A tryptophan on a target helix, with leucines and tyrosines nearby and charged residues around the rim, marked the site we were looking at. It belonged to a PfpI family intracellular protease from Alcaligenaceae.

Here was the target: MLYYSFTYNEEEMMNQSSKKVEVLLLPGFQELEFWYPVLRLREAGVGVSVVGRDDTQTVFSRLGYPVVAEQAGDGGAGDLLIVPGVVGEPDADTRERALSSIRAAHARGALIAASGSSVALLAEAGMDTAKTITAASVDDMPAFMQTVLARTC

And here was the starting design, an 83-residue minibinder: QNPALEFIRREFEDFRAFIRFFESEDGMSPENRKKRKRIAEMMYNQLKKQIEEAMKDDPEITDELREILKEASELYDEYMKRQ

The predicted pose of the binder on its target:
Amino acid sequence: MLYYSFTYNEEEMMNQSSKKVEVLLLPGFQELEFWYPVLRLREAGVGVSVVGRDDTQTVFSRLGYPVVAEQAGDGGAGDLLIVPGVVGEPDADTRERALSSIRAAHARGALIAASGSSVALLAEAGMDTAKTITAASVDDMPAFMQTVLARTC
Amino acid sequence: QNPALEFIRREFEDFRAFIRFFESEDGMSPENRKKRKRIAEMMYNQLKKQIEEAMKDDPEITDELREILKEASELYDEYMKRQ
């Protein structure tokens, strides 16, 4: 009678302590929509990884800030995927990469959080927006991250 | 409407927002404080570099760019003192 509850409690504790968030690295990213989530998650002790298609090449923000992804991947390996917006009109490759990552994360059952220009991609990817987290603008980022943190603890 | 000046104004507004949002967050570990400090330094240095490059390329906006740089420098210095 007790075998499942004992094992389940240990797995639940491990899952909570090892919940992982991925932040998608896209060319032209908005600096605050990218860095605020990364720093906020690390301050909270939540595991966060910056994920790009390639972990050897430099990706530049709109301002020209250089970032190299910490891991190569499509953004579908974590429990939650954050998709920062890009400034201006993303080129077709950047847009398709974001859509592909959103779809991969959704197919694995991950939560999706998108901000800025990436919010519109949720509907395009076929996401149920009632089960997503969004920030329309930079001013929404503190509330956005409060919601993300509540879902990762 | 000068495109270089408009670009610089947006960059300065984003730098100000970065500073503001981290002023509203408490409980930062020493390690994360160092990283926040480093990123603020990177943002400021890139903004300064872009302002200086624009001043070489467009003398008509140099006085406005100097005012933006002065404001950005004051904000940066105040932020770094608190860190």

All structures and binding outcomes here were computed predictions; none came from an assay. Each step made substitutions in the best binder so far, which I will call the reference.

## Step 1: p.Asn32Arg

We began in the binder's second helix, where Asn32 lay against the target's Arg42 and Glu43 and hydrogen-bonded to the Arg42 backbone. Arginine was predicted to be deleterious. No reliable pose emerged, so crowding by the longer side chain was only a guess.

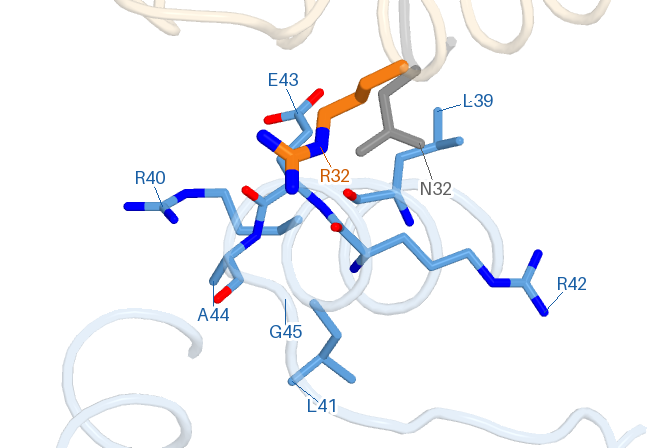
Here p.Asn32Arg is overlaid on the earlier pose, with the old side chain gray, the new one orange and target residues, including Arg42 and Glu43, blue. Dashes in these pictures mark polar contacts in a single prediction; some don't hold up in repeat predictions, and the text doesn't count them.

## Step 2: p.Phe22Tyr

In the binder's first helix, Phe22 rested on the target's Tyr36 and Leu39. Adding a hydroxyl was expected to reduce affinity. The binder could not be placed with confidence; perhaps this greasy contact left a polar group without a partner.

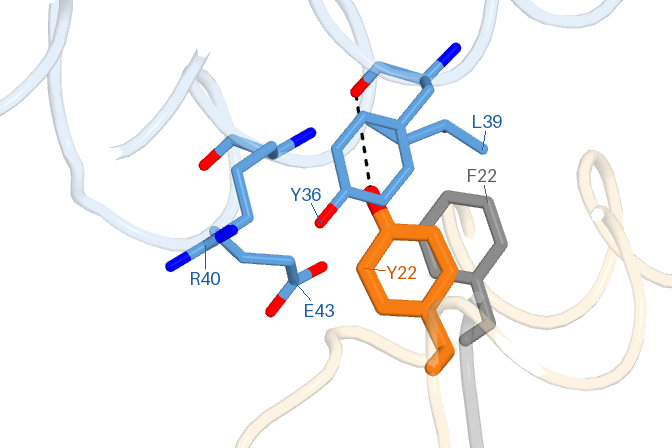
The p.Phe22Tyr substitution appears with target Tyr36 and Leu39.

## Step 3: p.Asp14Asn

The binder's Asp14, also in helix 1, hydrogen-bonded to target Gln30 and formed a salt bridge with Arg62, though it sat near the target's acidic Glu31. The uncharged amide was predicted to be deleterious, and its pose was uncertain. Losing the salt bridge may have outweighed any relief from repulsion.

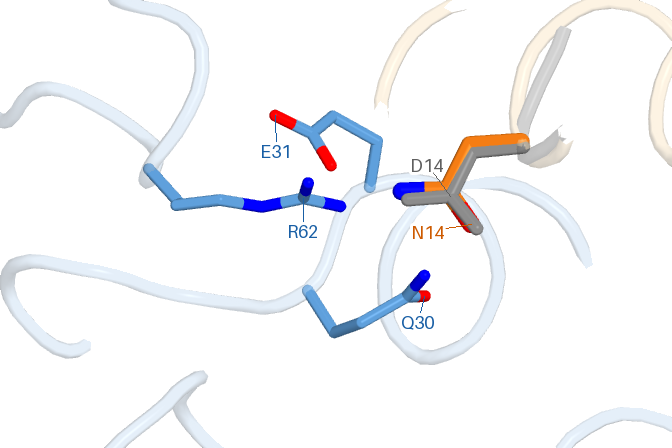
Laid onto the earlier pose, p.Asp14Asn is shown with target Gln30, Glu31 and Arg62.

## Step 4: p.Phe22His and p.Glu25Gln

Binder Phe22 touched target Tyr36 and Leu39, while Glu25, in the following loop, hydrogen-bonded to that tyrosine and paired with target Arg40. Together, the substitutions were expected to reduce affinity. No dependable contacts emerged, and either a more polar ring or a lost charge could have been responsible.

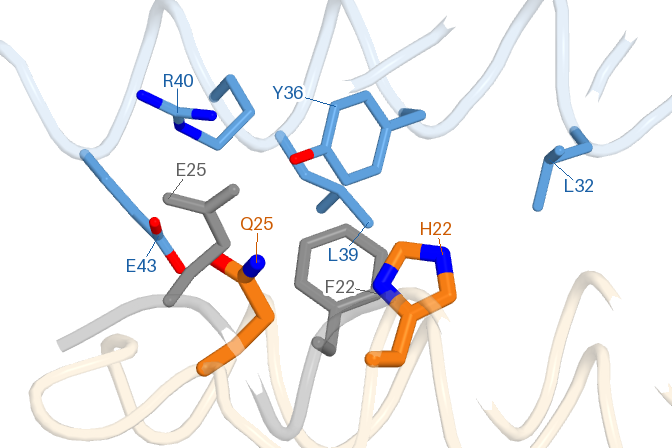
Both p.Phe22His and p.Glu25Gln appear with target Tyr36, Leu39 and Arg40.

## Step 5: p.Phe21Met and p.Phe22Lys

Now two neighbouring binder rings changed. Phe21 covered the target's Leu32, Tyr36, Val138 and Pro142, and Phe22 extended that cover to Leu39. The pair was predicted to be deleterious, with no convincing pose. A charge on a hydrophobic patch seemed a likely cost, though lysine was not tested alone.

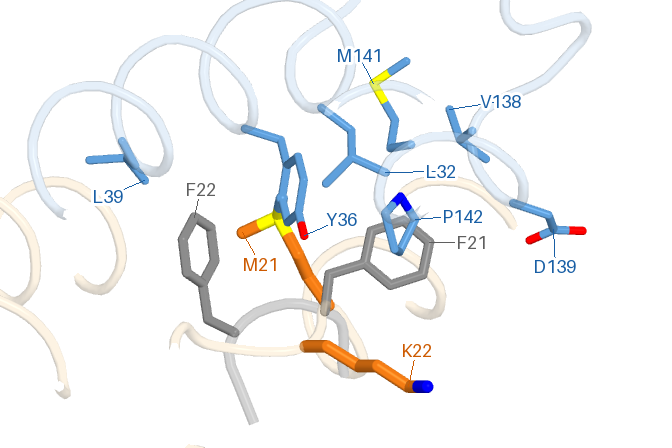
Target Leu32, Tyr36, Leu39 and Val138 accompany p.Phe21Met and p.Phe22Lys.

## Step 6: p.Asn32His

Back at binder Asn32, beside target Arg42 and Glu43, a ring replaced the amide. This was expected to reduce affinity. The pose was unresolved, but histidine and arginine are both larger than asparagine, which suggested a preference for a compact residue.

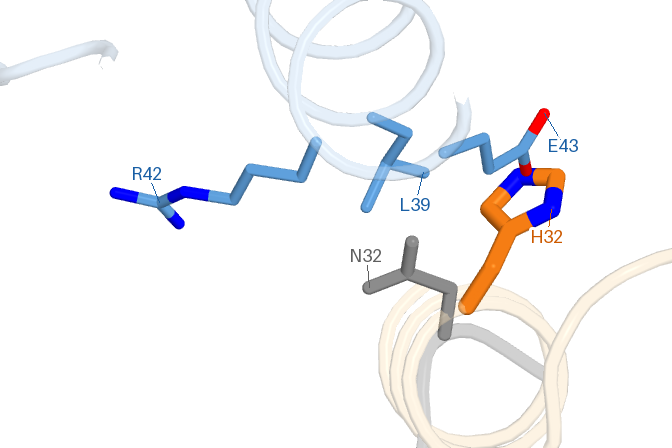
On the earlier pose, p.Asn32His is drawn with target Leu39, Arg42 and Glu43.

## Step 7: p.Arg20Pro

Arg20 reached from the binder's first helix to form a salt bridge with target Asp139. Proline was predicted to be deleterious, and gave no trustworthy placement. It lacks both the charge and the backbone hydrogen that a helix uses, so it may have cost twice over.

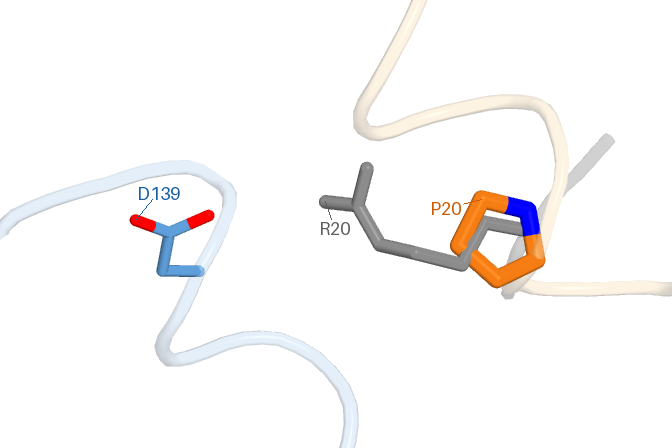
The p.Arg20Pro substitution is shown with target Asp139.

## Step 8: p.Lys35Trp and p.Tyr44Phe

In binder helix 2, Lys35 leaned on target Leu39, close to the positive Arg42, while Tyr44 had no lasting contact with the target. The combination was expected to reduce affinity. Without a credible pose, we could not tell whether tryptophan was too bulky or the missing hydroxyl mattered to the binder itself.

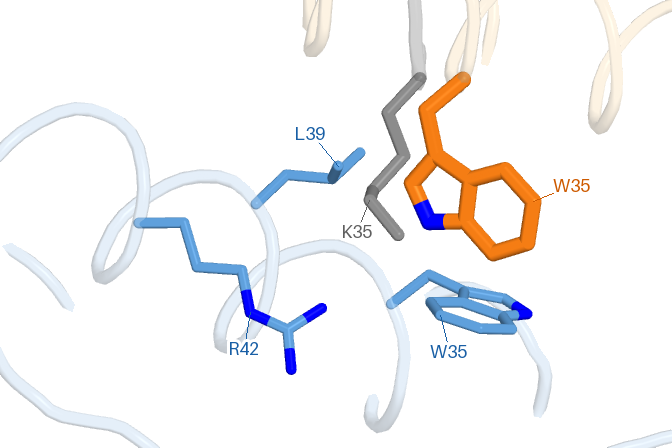
Here p.Lys35Trp appears with target Trp35, Leu39 and Arg42.

## Step 9: p.Lys35Gln

What about glutamine for that same lysine, next to target Leu39 and Arg42? It was predicted to be beneficial, and this design became the reference. The binder's Gln35 settled against the target's Trp35. Removing a positive charge near an arginine probably helped, and glutamine did so without tryptophan's bulk.

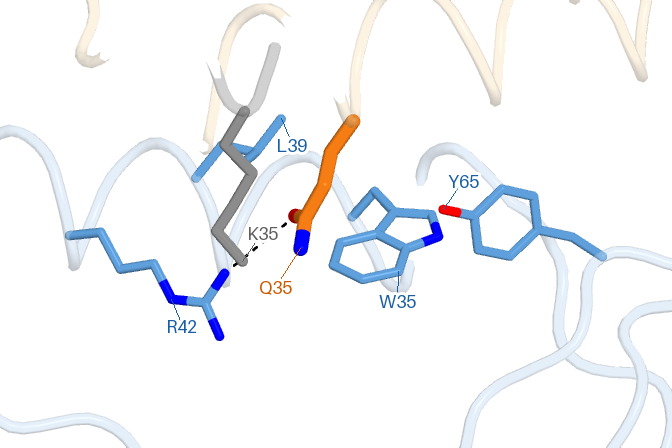
Target Trp35, Leu39, Arg42 and Tyr65 are drawn with p.Lys35Gln.

## Step 10: p.Phe21Gln and p.Glu25Lys

In this reference, binder Phe21 still covered target Leu32, Tyr36, Val138 and Pro142, while binder Glu25 lay near the target's like-charged Glu43. The substitutions were expected to reduce affinity sharply. No firm pose was found. Lost hydrophobic contact may have combined with repulsion between lysine and target Arg40.

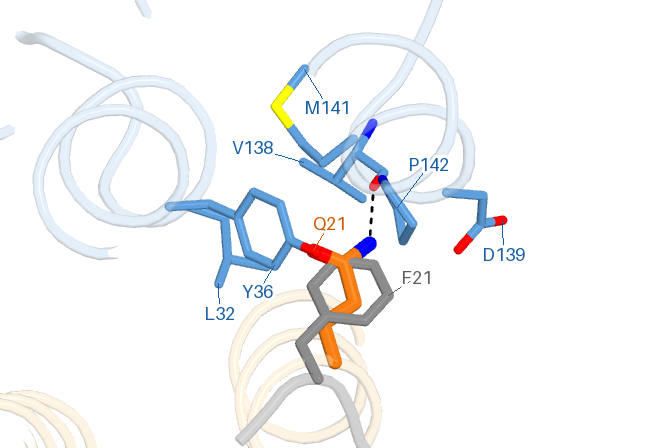
The p.Phe21Gln substitution appears with target Leu32, Tyr36, Val138 and Pro142.

## Step 11: p.Asn32Arg

Arginine returned in a new setting, where binder Asn32 rested on target Leu39. It was predicted to be deleterious. This time it lay against target Glu43 and hydrogen-bonded to the backbone of both Arg42 and Glu43. Those contacts looked attractive and did not explain the result.

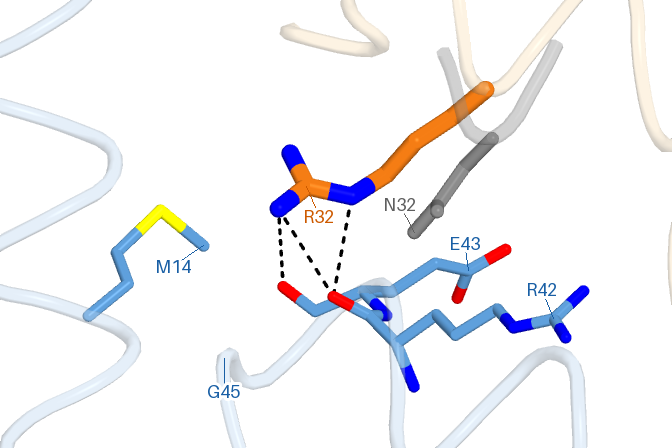
With the old binder laid onto the new pose, p.Asn32Arg is shown beside target Arg42 and Glu43.

## Step 12: p.Phe22Pro

Next, proline replaced the binder's Phe22, the ring against target Tyr36 and Leu39. The prediction was strongly deleterious, and the binding geometry was unclear. Proline probably both removed the aromatic contact and disturbed the first helix.

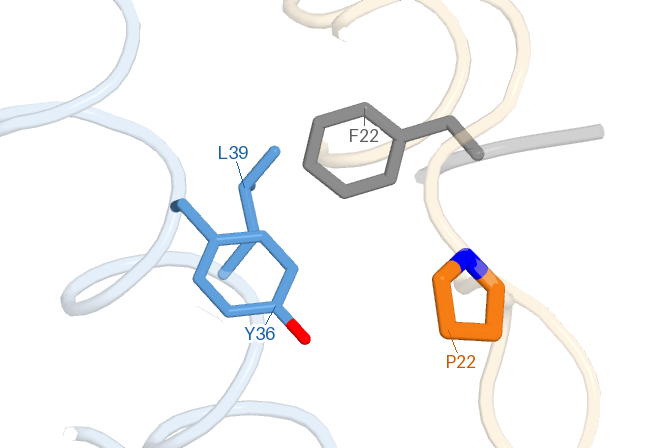
Overlaid on the earlier pose, p.Phe22Pro appears with target Tyr36 and Leu39.

## Step 13: p.Ile39Val

Ile39, in binder helix 2, touched the target's Trp35 and Tyr65. Trimming it by one carbon was expected to enhance affinity greatly, and valine joined Gln35 in the reference. Val39 met target Trp35 and Leu39, while binder Gln46 gained contact with target Gly64. The smaller branched side chain may have let the helix seat more snugly.

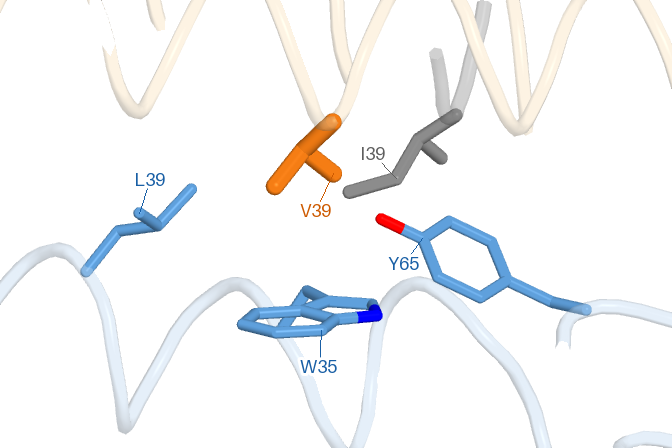
Target Trp35, Leu39 and Tyr65 accompany p.Ile39Val.

## Step 14: p.Phe7Ala and p.Arg36Pro

Phe7, in binder helix 1, lay on target Arg62, Leu63 and Val87; Arg36, in helix 2, formed a salt bridge with target Glu43. The pair was predicted to be highly deleterious. Ala7 made no steady contact, Pro36 touched target Leu39, and the pose shifted. Binder Glu11 gained a salt bridge with target Arg62, but such gains apparently could not offset a lost ring, a lost charge and a proline within a helix.

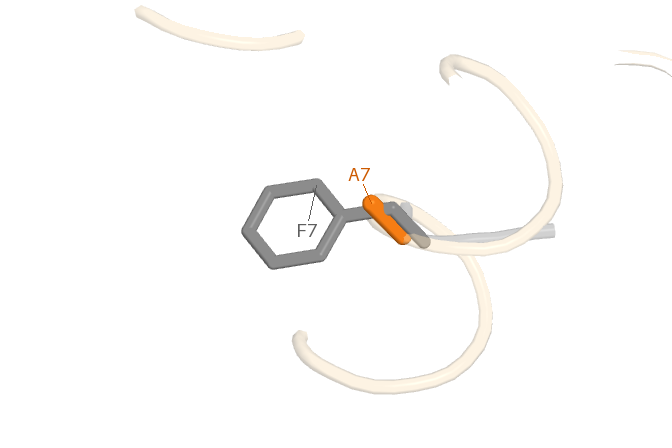
The old binder is laid onto the new pose for p.Phe7Ala, with no target residue near enough to draw.

## Step 15: p.Phe21Thr and p.Met42His

Binder Phe21 spanned target Leu32, Tyr36, Val138 and Pro142, and Met42, in helix 2, touched target Tyr65 and Pro66. These substitutions were predicted to be beneficial, and both entered the reference.

Thr21 kept only the Leu32 and Tyr36 contacts, while His42 hydrogen-bonded to the target backbone at Leu63, Gly64 and Tyr65. The binder shifted, bringing its Ala17 onto target Val138 and its Phe22 onto target Leu32. New hydrogen bonds and repacking plausibly made up for the missing ring, but neither substitution could take the credit alone.

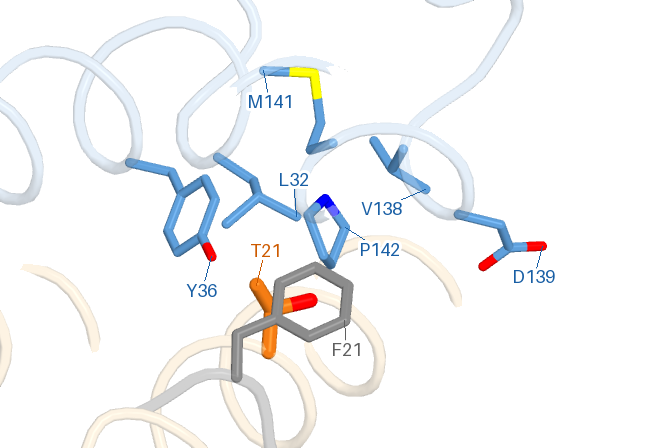
Here p.Phe21Thr is drawn with target Leu32, Tyr36, Val138 and Pro142.

## Step 16: p.Gly27Ala and p.Gln46Glu

Gly27, in the binder's loop, only grazed target Glu43, and Gln46, in helix 2, rested on target Leu63. The pair was predicted to be neutral, so the reference stayed. Both contacts persisted, suggesting that the added methyl and charge found little to do.

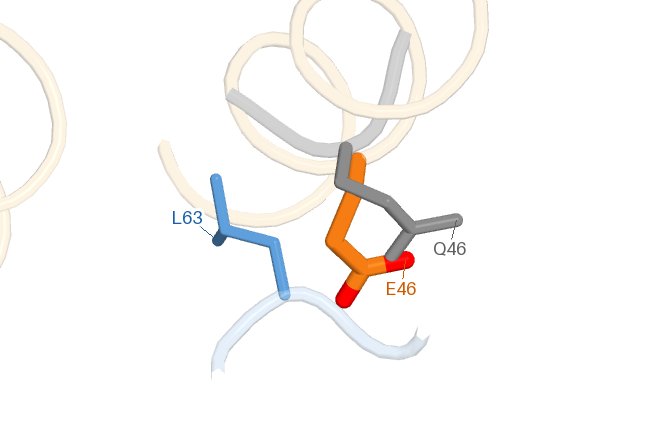
The p.Gln46Glu substitution appears with target Leu63.

## Step 17: p.Gly27Ala and p.Asn32Arg

Binder Gly27 brushed target Glu43, while binder Asn32 now hydrogen-bonded to that glutamate and touched target Leu39. Changing both was expected to reduce affinity. Ala27 remained peripheral; Arg32 formed a salt bridge with target Glu43 and a hydrogen bond to the Arg42 backbone. Its history made arginine the likelier cause, although these contacts did not show why.

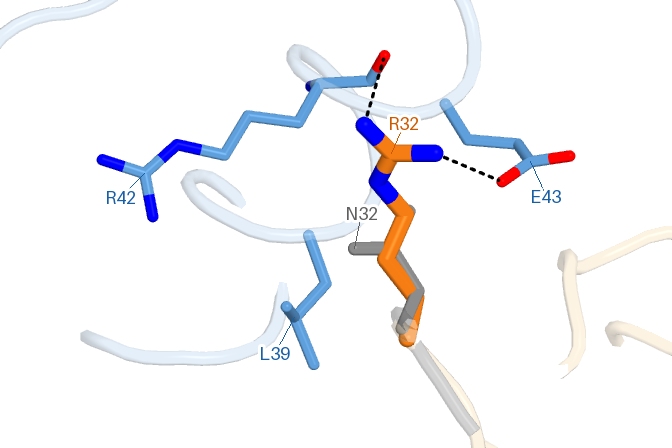
Target Leu39, Arg42 and Glu43 are shown with p.Asn32Arg.

## What the predictions favored

The best design came from step 15. It carried p.Phe21Thr, p.Lys35Gln, p.Ile39Val and p.Met42His, which together were expected to enhance affinity greatly over the start, with a confidently modelled interface.

Its sequence was: QNPALEFIRREFEDFRAFIRTFESEDGMSPENRKQRKRVAEHMYNQLKKQIEEAMKDDPEITDELREILKEASELYDEYMKRQ

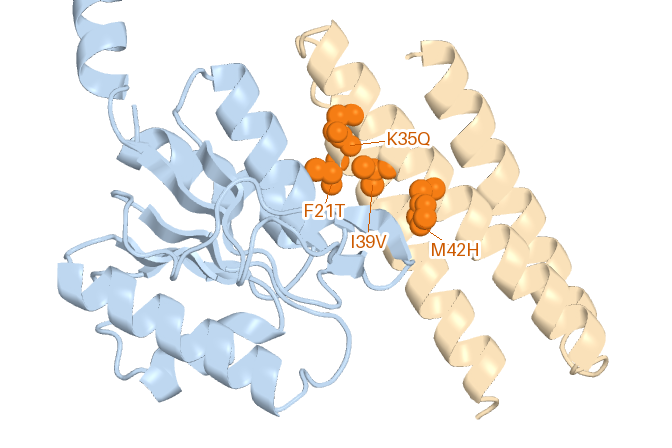
The final complex shows the target in pale blue and the binder in pale orange, with side chains changed from the start as orange spheres.

So what did this target want? Along the binder's first helix, the predictions favored hydrophobic rings, with Phe18 on target Leu32 and Phe22 across Leu32, Tyr36 and Leu39. Binder position 21 could be a small threonine, at least alongside a His42 bonding to the target's backbone from Leu63 to Tyr65. Against the target's Trp35, they favored an uncharged glutamine at binder position 35 and a compact valine at 39.

At the rim, the favored binder paired Glu11 with target Arg62 and Glu25 with target Arg40, and offered small polar residues, Ser29 and Asn32, to target Glu43. The predictions argued against enlarging binder Asn32, replacing Phe22, putting proline in the contacting helices and, in the starting design, neutralizing Asp14. And as arginine at position 32 showed, extra contacts alone did not promise higher predicted affinity.